# Minibinder mutations against a DUF669 domain-containing protein

The target is a DUF669 domain-containing protein from uncultured *Trichococcus* sp.

Target sequence: MINRNIRNNDGMKNMQPNDSKKGMAGQQGIYRLQDFDKGAREGWNNFTILDAKPDSIKTVQGEVSVISLSIELIDKDDSSYREVLTNYLLFVDTSYNTPFYQFALAVMAVRNTDYLDANELVGMKGTANLSYYQPKNKDVTYPKLTSWSFRISEQEMNEALDQYLDDIDQAEDDMDWSGEF

Starting binder, the first reference: SLKEEYKATLKKYREAANKLKAQIKRFAEEKPKMSESEKHAETRSIAFQIHFLQQARIAFDKKVAEELKQ

Co-folded model of the target and the binder:
């Protein structure tokens, strides 16, 4: 059931494109429904990490480390479906193939590091799949982001491999073989 | 010898890197026919493979350098 019973008071076909969001102001205090964001939609979304803070939360098993993210989501097909998720909790769990494991590897792949630094996440962009899940025996639905792919261009990929190949060409000469034999 | 094993392993890394370059080229050619899900998965797969290749070489170079100190 729609909570507000807000009626589209315009009803007209003569709608103007409006890609302005937060700064949109109604003329003389009038704000039209067609200019309101529709919230996030399941499926593929473009994301931007707006904030990332290491934190901990208390659970029944004790304190658990998290990264609390603020993430802007914009639907890939229709940008009117957009939302900022605040306090999206990424539970720190380095076990194989956990959500954290998958997220961290995706970050490390484009940053070419062997570590994840939460402070370097702000401003990172990419695509991910949005779905919603309900934990067992709970009457609450949570957003879930999966299949994280951080932005990397074909040119950036080729440049990384070209550098790798150049480094291989020099690798034997760079190693100190004086102890061999 | 350790040096010859090193050269043989570097040859394998070179071959893997060249295969990834070919994969990127094929991906660019196939993109117009791919769904968003397929493009997303391929980009992610290639990025992960490049990263793992880089990390594998770093780990291998460290191992060889340590053996040379013995």
């Amino acid at each position: 059931m729609i909570n507000r019973n807000i009626r589209n008071n315009d009803g007209m076909k003569n709608m103007q494109p409006n890609d302005s969001k937060k700064g949109m102001a109604g003329q003389q205090g009038i704000y039209r429904l067609q200019d309101f964001d529709k919230g996030a939609r399941e499926g593929w979304n473009n994301f931007t990490i707006l904030d990332a803070k290491p934190d901990s939360i208390k659970t029944v098993q004790g304190e658990v480390s998290v990264i609390s993210l603020s993430i802007e989501l914009i639907d890939k097909d229709d940008s009117s479906y957009r939302e900022v998720l605040t306090n999206y909790l990424l539970f720190v769990d380095t076990s194989y193939n956990t959500p954290f494991y998958q997220f961290a590897l995706a970050v490390m792949a484009v940053r070419n590091t062997d570590y994840l630094d939460a402070n370097e996440l702000v401003g990172m962009k990419g695509t991910a799949n949005l779905s919603y899940y309900q934990p067992k025996n709970k009457d609450v639905t949570y957003p879930k982001l999966t299949s994280w792919s951080f932005r990397i261009s074909e040119q950036e990929m080729n440049e990384a491999l070209d550098q790798y190949l150049d480094d291989i060409d020099q690798a034997e000469d760079d190693m100190d073989w004086s102890g061999e034999f | 010898s350790l040096k010859e094993e090193y050269k043989a392993t570097l040859k394998k890394y070179r071959e893997a890197a060249n295969k990834l370059k070919a994969q990127i080229k094929r991906f660019a050619e196939e993109k117009p026919k791919m769904s968003e899900s397929e493009k997303h998965a391929e980009t992610r797969s290639i990025a992960f493979q490049i990263h793992f290749l880089q990390q594998a070489r770093i780990a291998f170079d460290k191992k060889v350098a340590e053996e040379l100190k013995q």

Every structure and binding outcome described here is a computational prediction, not a measurement.

## p.Arg44Tyr and p.Val64Leu

The mutant with p.Arg44Tyr and p.Val64Leu scores below the reference. Both sites lie in the binder's second helix. Arg44 hydrogen-bonds to the backbone of target Trp148, whereas tyrosine rests against target Ala106 instead. Leu64 fails to keep valine's hold on target Met175 and Trp177. Either loss could be responsible.

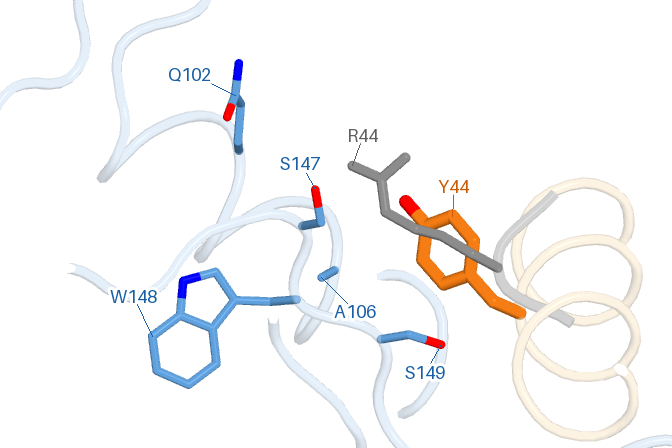
p.Arg44Tyr near target Ala106 and Trp148, with the old side chain gray, the new one orange and target residues blue. Here and below, any dashes link polar atoms that lie close in one sampled model; the text follows the consensus of the predictions, so the two can differ.

## p.Tyr6Met and p.Arg57His

Combining p.Tyr6Met and p.Arg57His is computed to be unfavorable. In the first helix, the Tyr6 ring spans target Ala171, Met175 and Trp177, while methionine reaches only Met175. His57, in the second helix, keeps target Tyr164 and Ile168 and adds Asp167, so the missing ring seems the likelier cause.

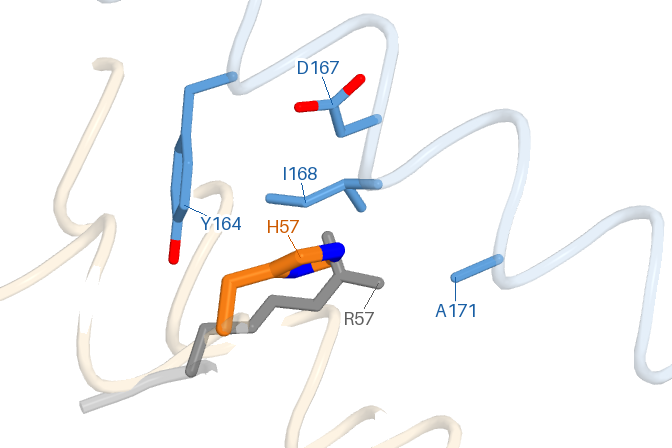
p.Arg57His beside target Tyr164, Asp167 and Ile168.

## p.Lys21Arg and p.Asp61Asn

With p.Lys21Arg and p.Asp61Asn, the mutant scores level with the reference. Arg21, in the first helix, reproduces lysine's hydrogen bond to target Asn158, contact with Leu161 and salt bridge to Asp162, as suits another long cation. Asn61, in the second helix, only grazes target Met175, which aspartate lies against.

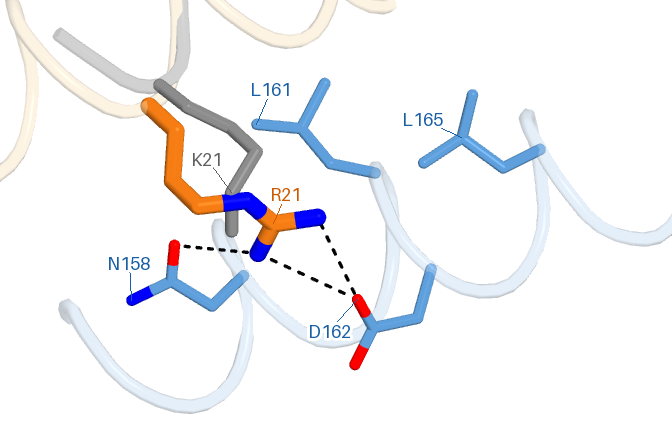
p.Lys21Arg with target Asn158, Leu161 and Asp162.

## p.Ser37Ala

On its own, p.Ser37Ala is computed to be neutral. Removing this second-helix hydroxyl loosens the contact with target Trp44, apparently at little cost.

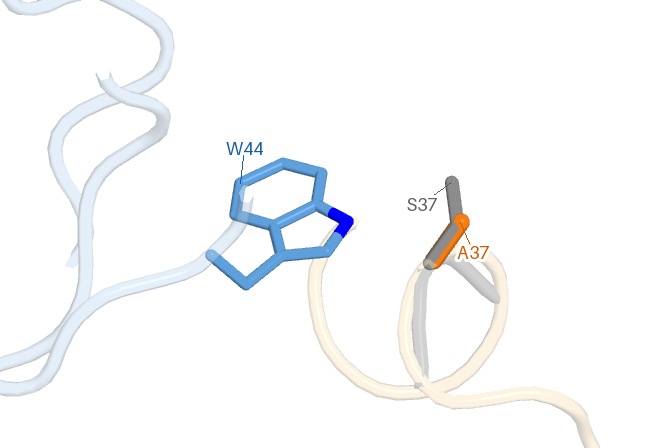
p.Ser37Ala next to target Trp44.

## p.Leu20Tyr and p.Phe48Lys

The p.Leu20Tyr and p.Phe48Lys mutant is expected to be a weaker binder. Tyr20, in the first helix, retains leucine's contact with target Leu161. In the second helix, Phe48 covers target Leu105, Ala106 and Ala109, but lysine finds no lasting partner. A charged side chain probably suits this nonpolar patch poorly.

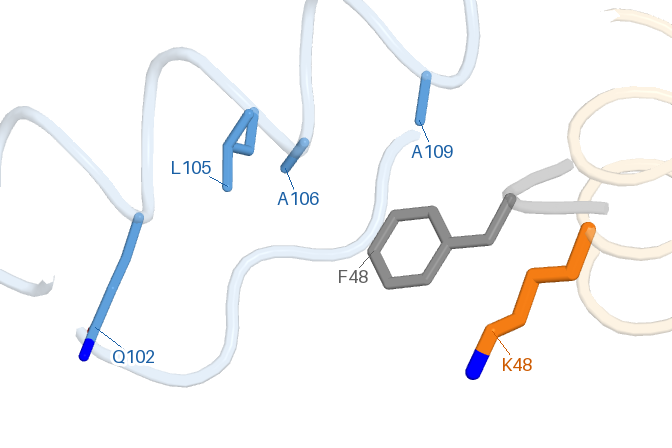
p.Phe48Lys by target Leu105, Ala106 and Ala109.

## p.Lys3Leu and p.Ala47Gly

Introducing p.Lys3Leu and p.Ala47Gly puts the score below the reference's. Near the binder's N-terminus, Lys3 touches target Trp177 and forms a salt bridge with Glu172. Leucine shifts to target Met175, Gly179 and Phe181, and binder Tyr6 loses target Ala171 and Trp177. Position 47 has little contact either way, though glycine may destabilize the second helix.

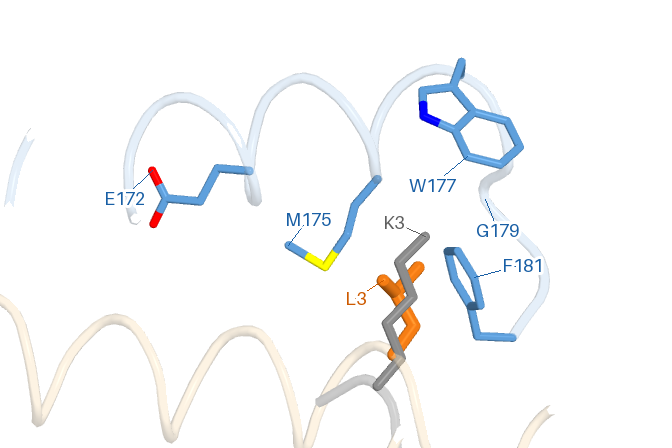
p.Lys3Leu among target Glu172, Met175, Trp177, Gly179 and Phe181.

## p.Lys3Val and p.Glu36Ser

Together, p.Lys3Val and p.Glu36Ser are computed to be unfavorable. Val3 touches only target Met175, and binder Tyr6 again loses contacts. Ser36, early in the second helix, is too short and uncharged to replace glutamate's salt bridge to target Lys76. Each mutation removes a charge pair, so their effects cannot be separated.

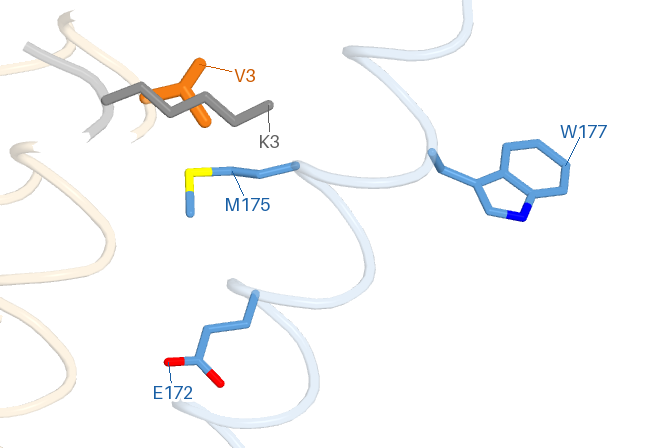
p.Lys3Val near target Glu172, Met175 and Trp177.

## p.Arg44Glu and p.Ile46Val

A weaker binder is expected from p.Arg44Glu with p.Ile46Val. Glutamate cannot donate arginine's hydrogen bond to the target Trp148 backbone and only brushes that loop. The smaller Val46 still meets target Met157. Both position 44 replacements lose the same bond, which suggests it matters, although neither is tested alone.

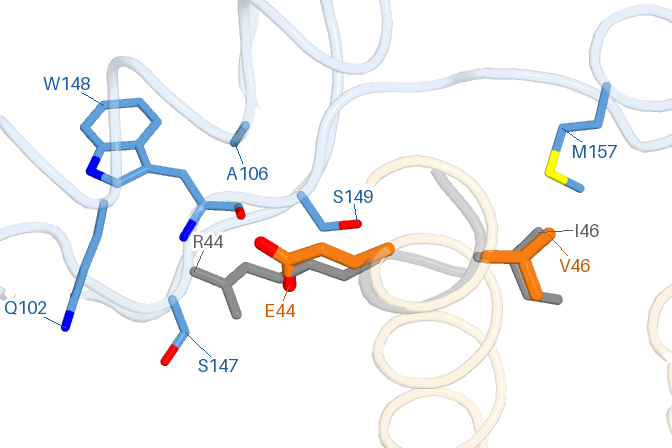
p.Arg44Glu and p.Ile46Val with target Trp148, Ser149 and Met157.

## p.Ser37Pro and p.Arg57Lys

The pair p.Ser37Pro and p.Arg57Lys leaves the score essentially unchanged. Pro37 keeps the contact with target Trp44, and its place near the start of the helix may explain why proline is tolerated. Lys57, like arginine, lies along target Tyr164 and Ile168.

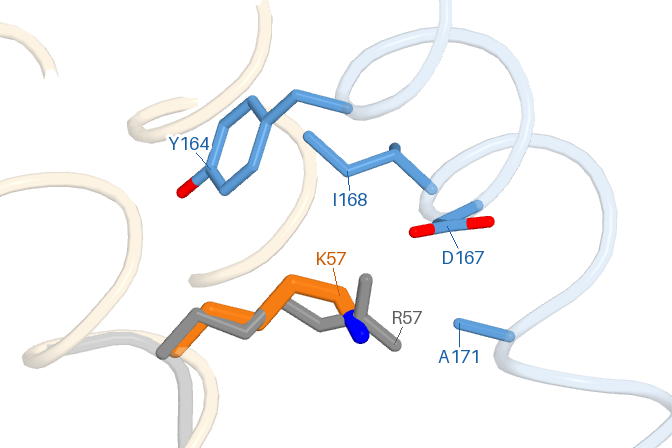
p.Arg57Lys alongside target Tyr164 and Ile168.

## p.Lys3Arg and p.Arg57Leu

The mutant carrying p.Lys3Arg and p.Arg57Leu is expected to bind about as well as the reference. Arg3 preserves the salt bridge to target Glu172 and the contact with Trp177. Leu57 keeps target Tyr164 but gives up Ile168, suggesting that a positive charge is dispensable at position 57.

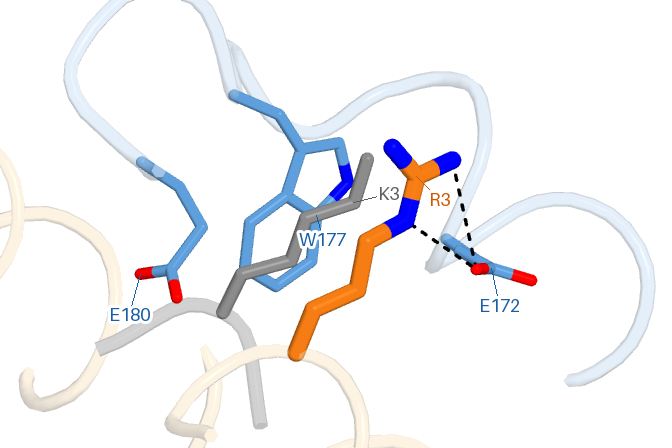
p.Lys3Arg with target Glu172 and Trp177.

## p.Gln55Arg

The single mutation p.Gln55Arg is computed to be neutral. Gln55, in the second helix, skims the target loop from Asn112 to Asp114. Arginine only grazes Asp114 and forms no salt bridge, despite the opposite charge.

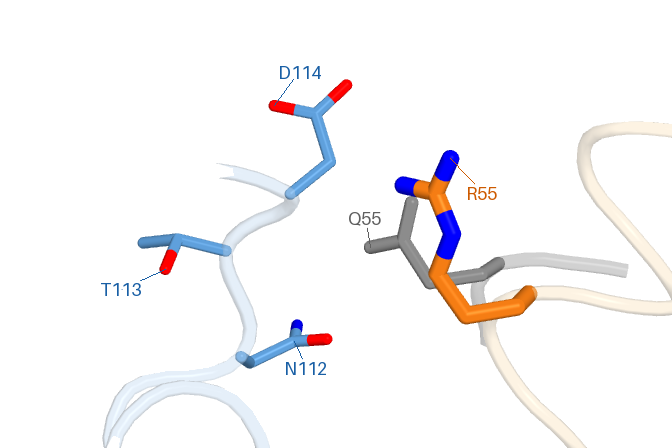
p.Gln55Arg near target Asn112, Thr113 and Asp114.

## p.His51Tyr

The p.His51Tyr mutant scores above the reference and replaces it. In the middle of the second helix, His51 contacts target Met108, Ala109 and Asn112 and hydrogen-bonds to the backbones of Met108 and Thr113. Tyrosine keeps those contacts and the Thr113 bond, and also lies against Thr113. The larger ring probably fills the site better, outweighing the lost hydrogen bonds to target Met108 and from binder His40 to target Thr127.

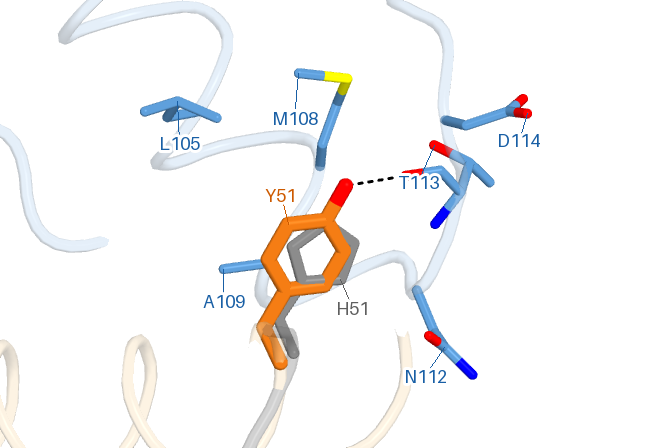
p.His51Tyr amid target Met108, Ala109, Asn112 and Thr113.

## p.Ser37Ala and p.Asp61Lys

Adding p.Ser37Ala and p.Asp61Lys to the Tyr51 reference is computed to be favorable, and both are carried forward. Ala37 meets target Trp44 as serine does. Asp61 hardly reaches target Met175 in this reference, whereas lysine lies against it and forms a salt bridge with Asp174. Since p.Ser37Ala alone is neutral in the starting binder, the charge reversal beside this acidic stretch is the likelier contributor.

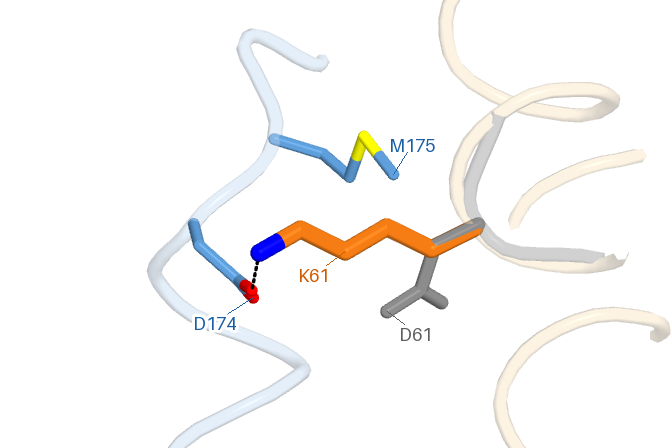
p.Asp61Lys beside target Asp174 and Met175.

## p.Lys3Arg and p.Ala47Val

With p.Lys3Arg and p.Ala47Val, the mutant is expected to be a stronger binder and becomes the reference. Lys3 by now contacts only target Trp177, and arginine restores the salt bridge to Glu172. Val47 sits against target Ala109, which alanine scarcely reaches. Binder Lys61, meanwhile, loses its salt bridge to target Asp174. The added nonpolar bulk and the restored charge pair may both help, but neither is isolated.

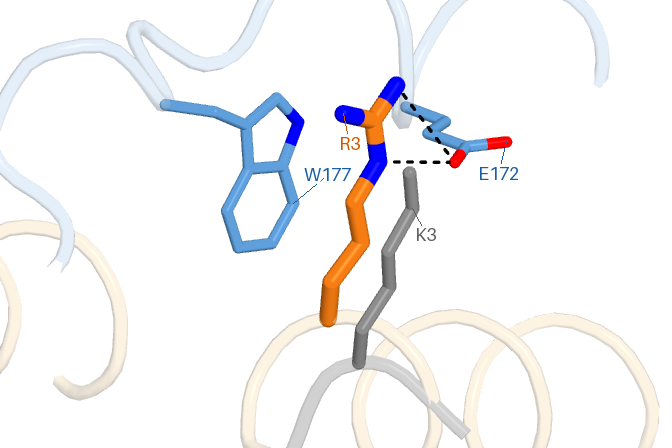
p.Lys3Arg next to target Glu172 and Trp177.

## p.Val47Ile and p.Phe48Val

The combination of p.Val47Ile and p.Phe48Val scores below the reference and is dropped. Ile47 keeps target Ala109 and adds Ile152, but Val48 loses phenylalanine's contacts with target Leu105, Ala106 and Ala109. Lysine loses them too, so this position probably needs size as well as nonpolar character.

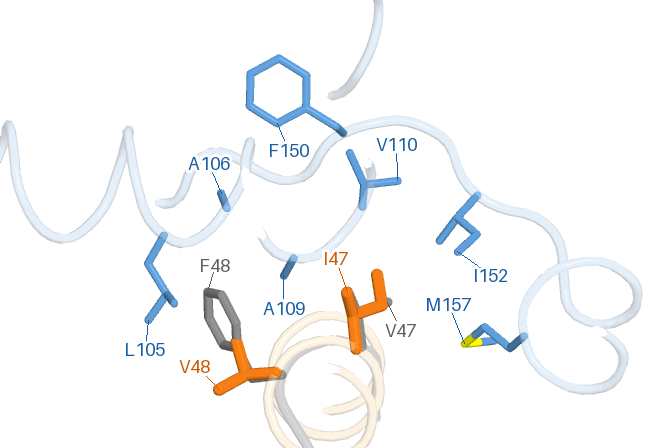
p.Val47Ile and p.Phe48Val by target Leu105, Ala106, Ala109 and Ile152.

## Final design

The best design carries p.Lys3Arg, p.Ser37Ala, p.Ala47Val, p.His51Tyr and p.Asp61Lys. It scores far above the starting binder, and its interface is predicted with confidence.

Final sequence: SLREEYKATLKKYREAANKLKAQIKRFAEEKPKMSEAEKHAETRSIVFQIYFLQQARIAFKKKVAEELKQ

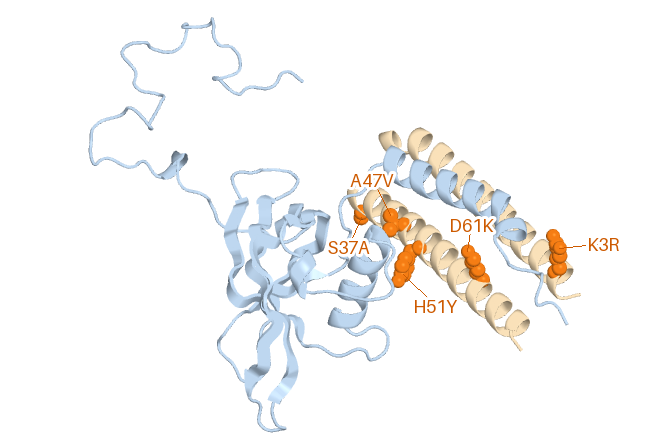
The final complex, with the target pale blue, the binder pale orange and side chains that differ from the start as orange spheres.

## What this target wants from a binder

The predictions favor large aromatics against the target's Leu105 to Thr113 segment: binder Phe48 and Tyr51, with nonpolar Val47 alongside. Tyr51 is the only gain shown by a single mutation. They also favor binder Tyr6 and Val64 against target Met175 and Trp177. Between these patches, binder Leu20, Ile24, Ile46 and Ile50 cover target Met157 and Leu161, while Tyr13 and Leu53 meet target Tyr164.

Among polar contacts, the models favor long cations at binder positions 3, 14 and 21, facing target Glu172, Asp169 and Asp162. Lysine also appears preferable to aspartate at 61, though its salt bridge does not persist. Binder Arg44 at the target Trp148 backbone and binder Glu36 opposite target Lys76 look worth keeping. Positions 37, 55 and 57 appear more tolerant.

On the evidence of paired mutations, the predictions argue against small or charged residues at 48, losing the ring at 6, aliphatic residues at 3, glycine at 47 and replacements at 44 that give up the hydrogen bond.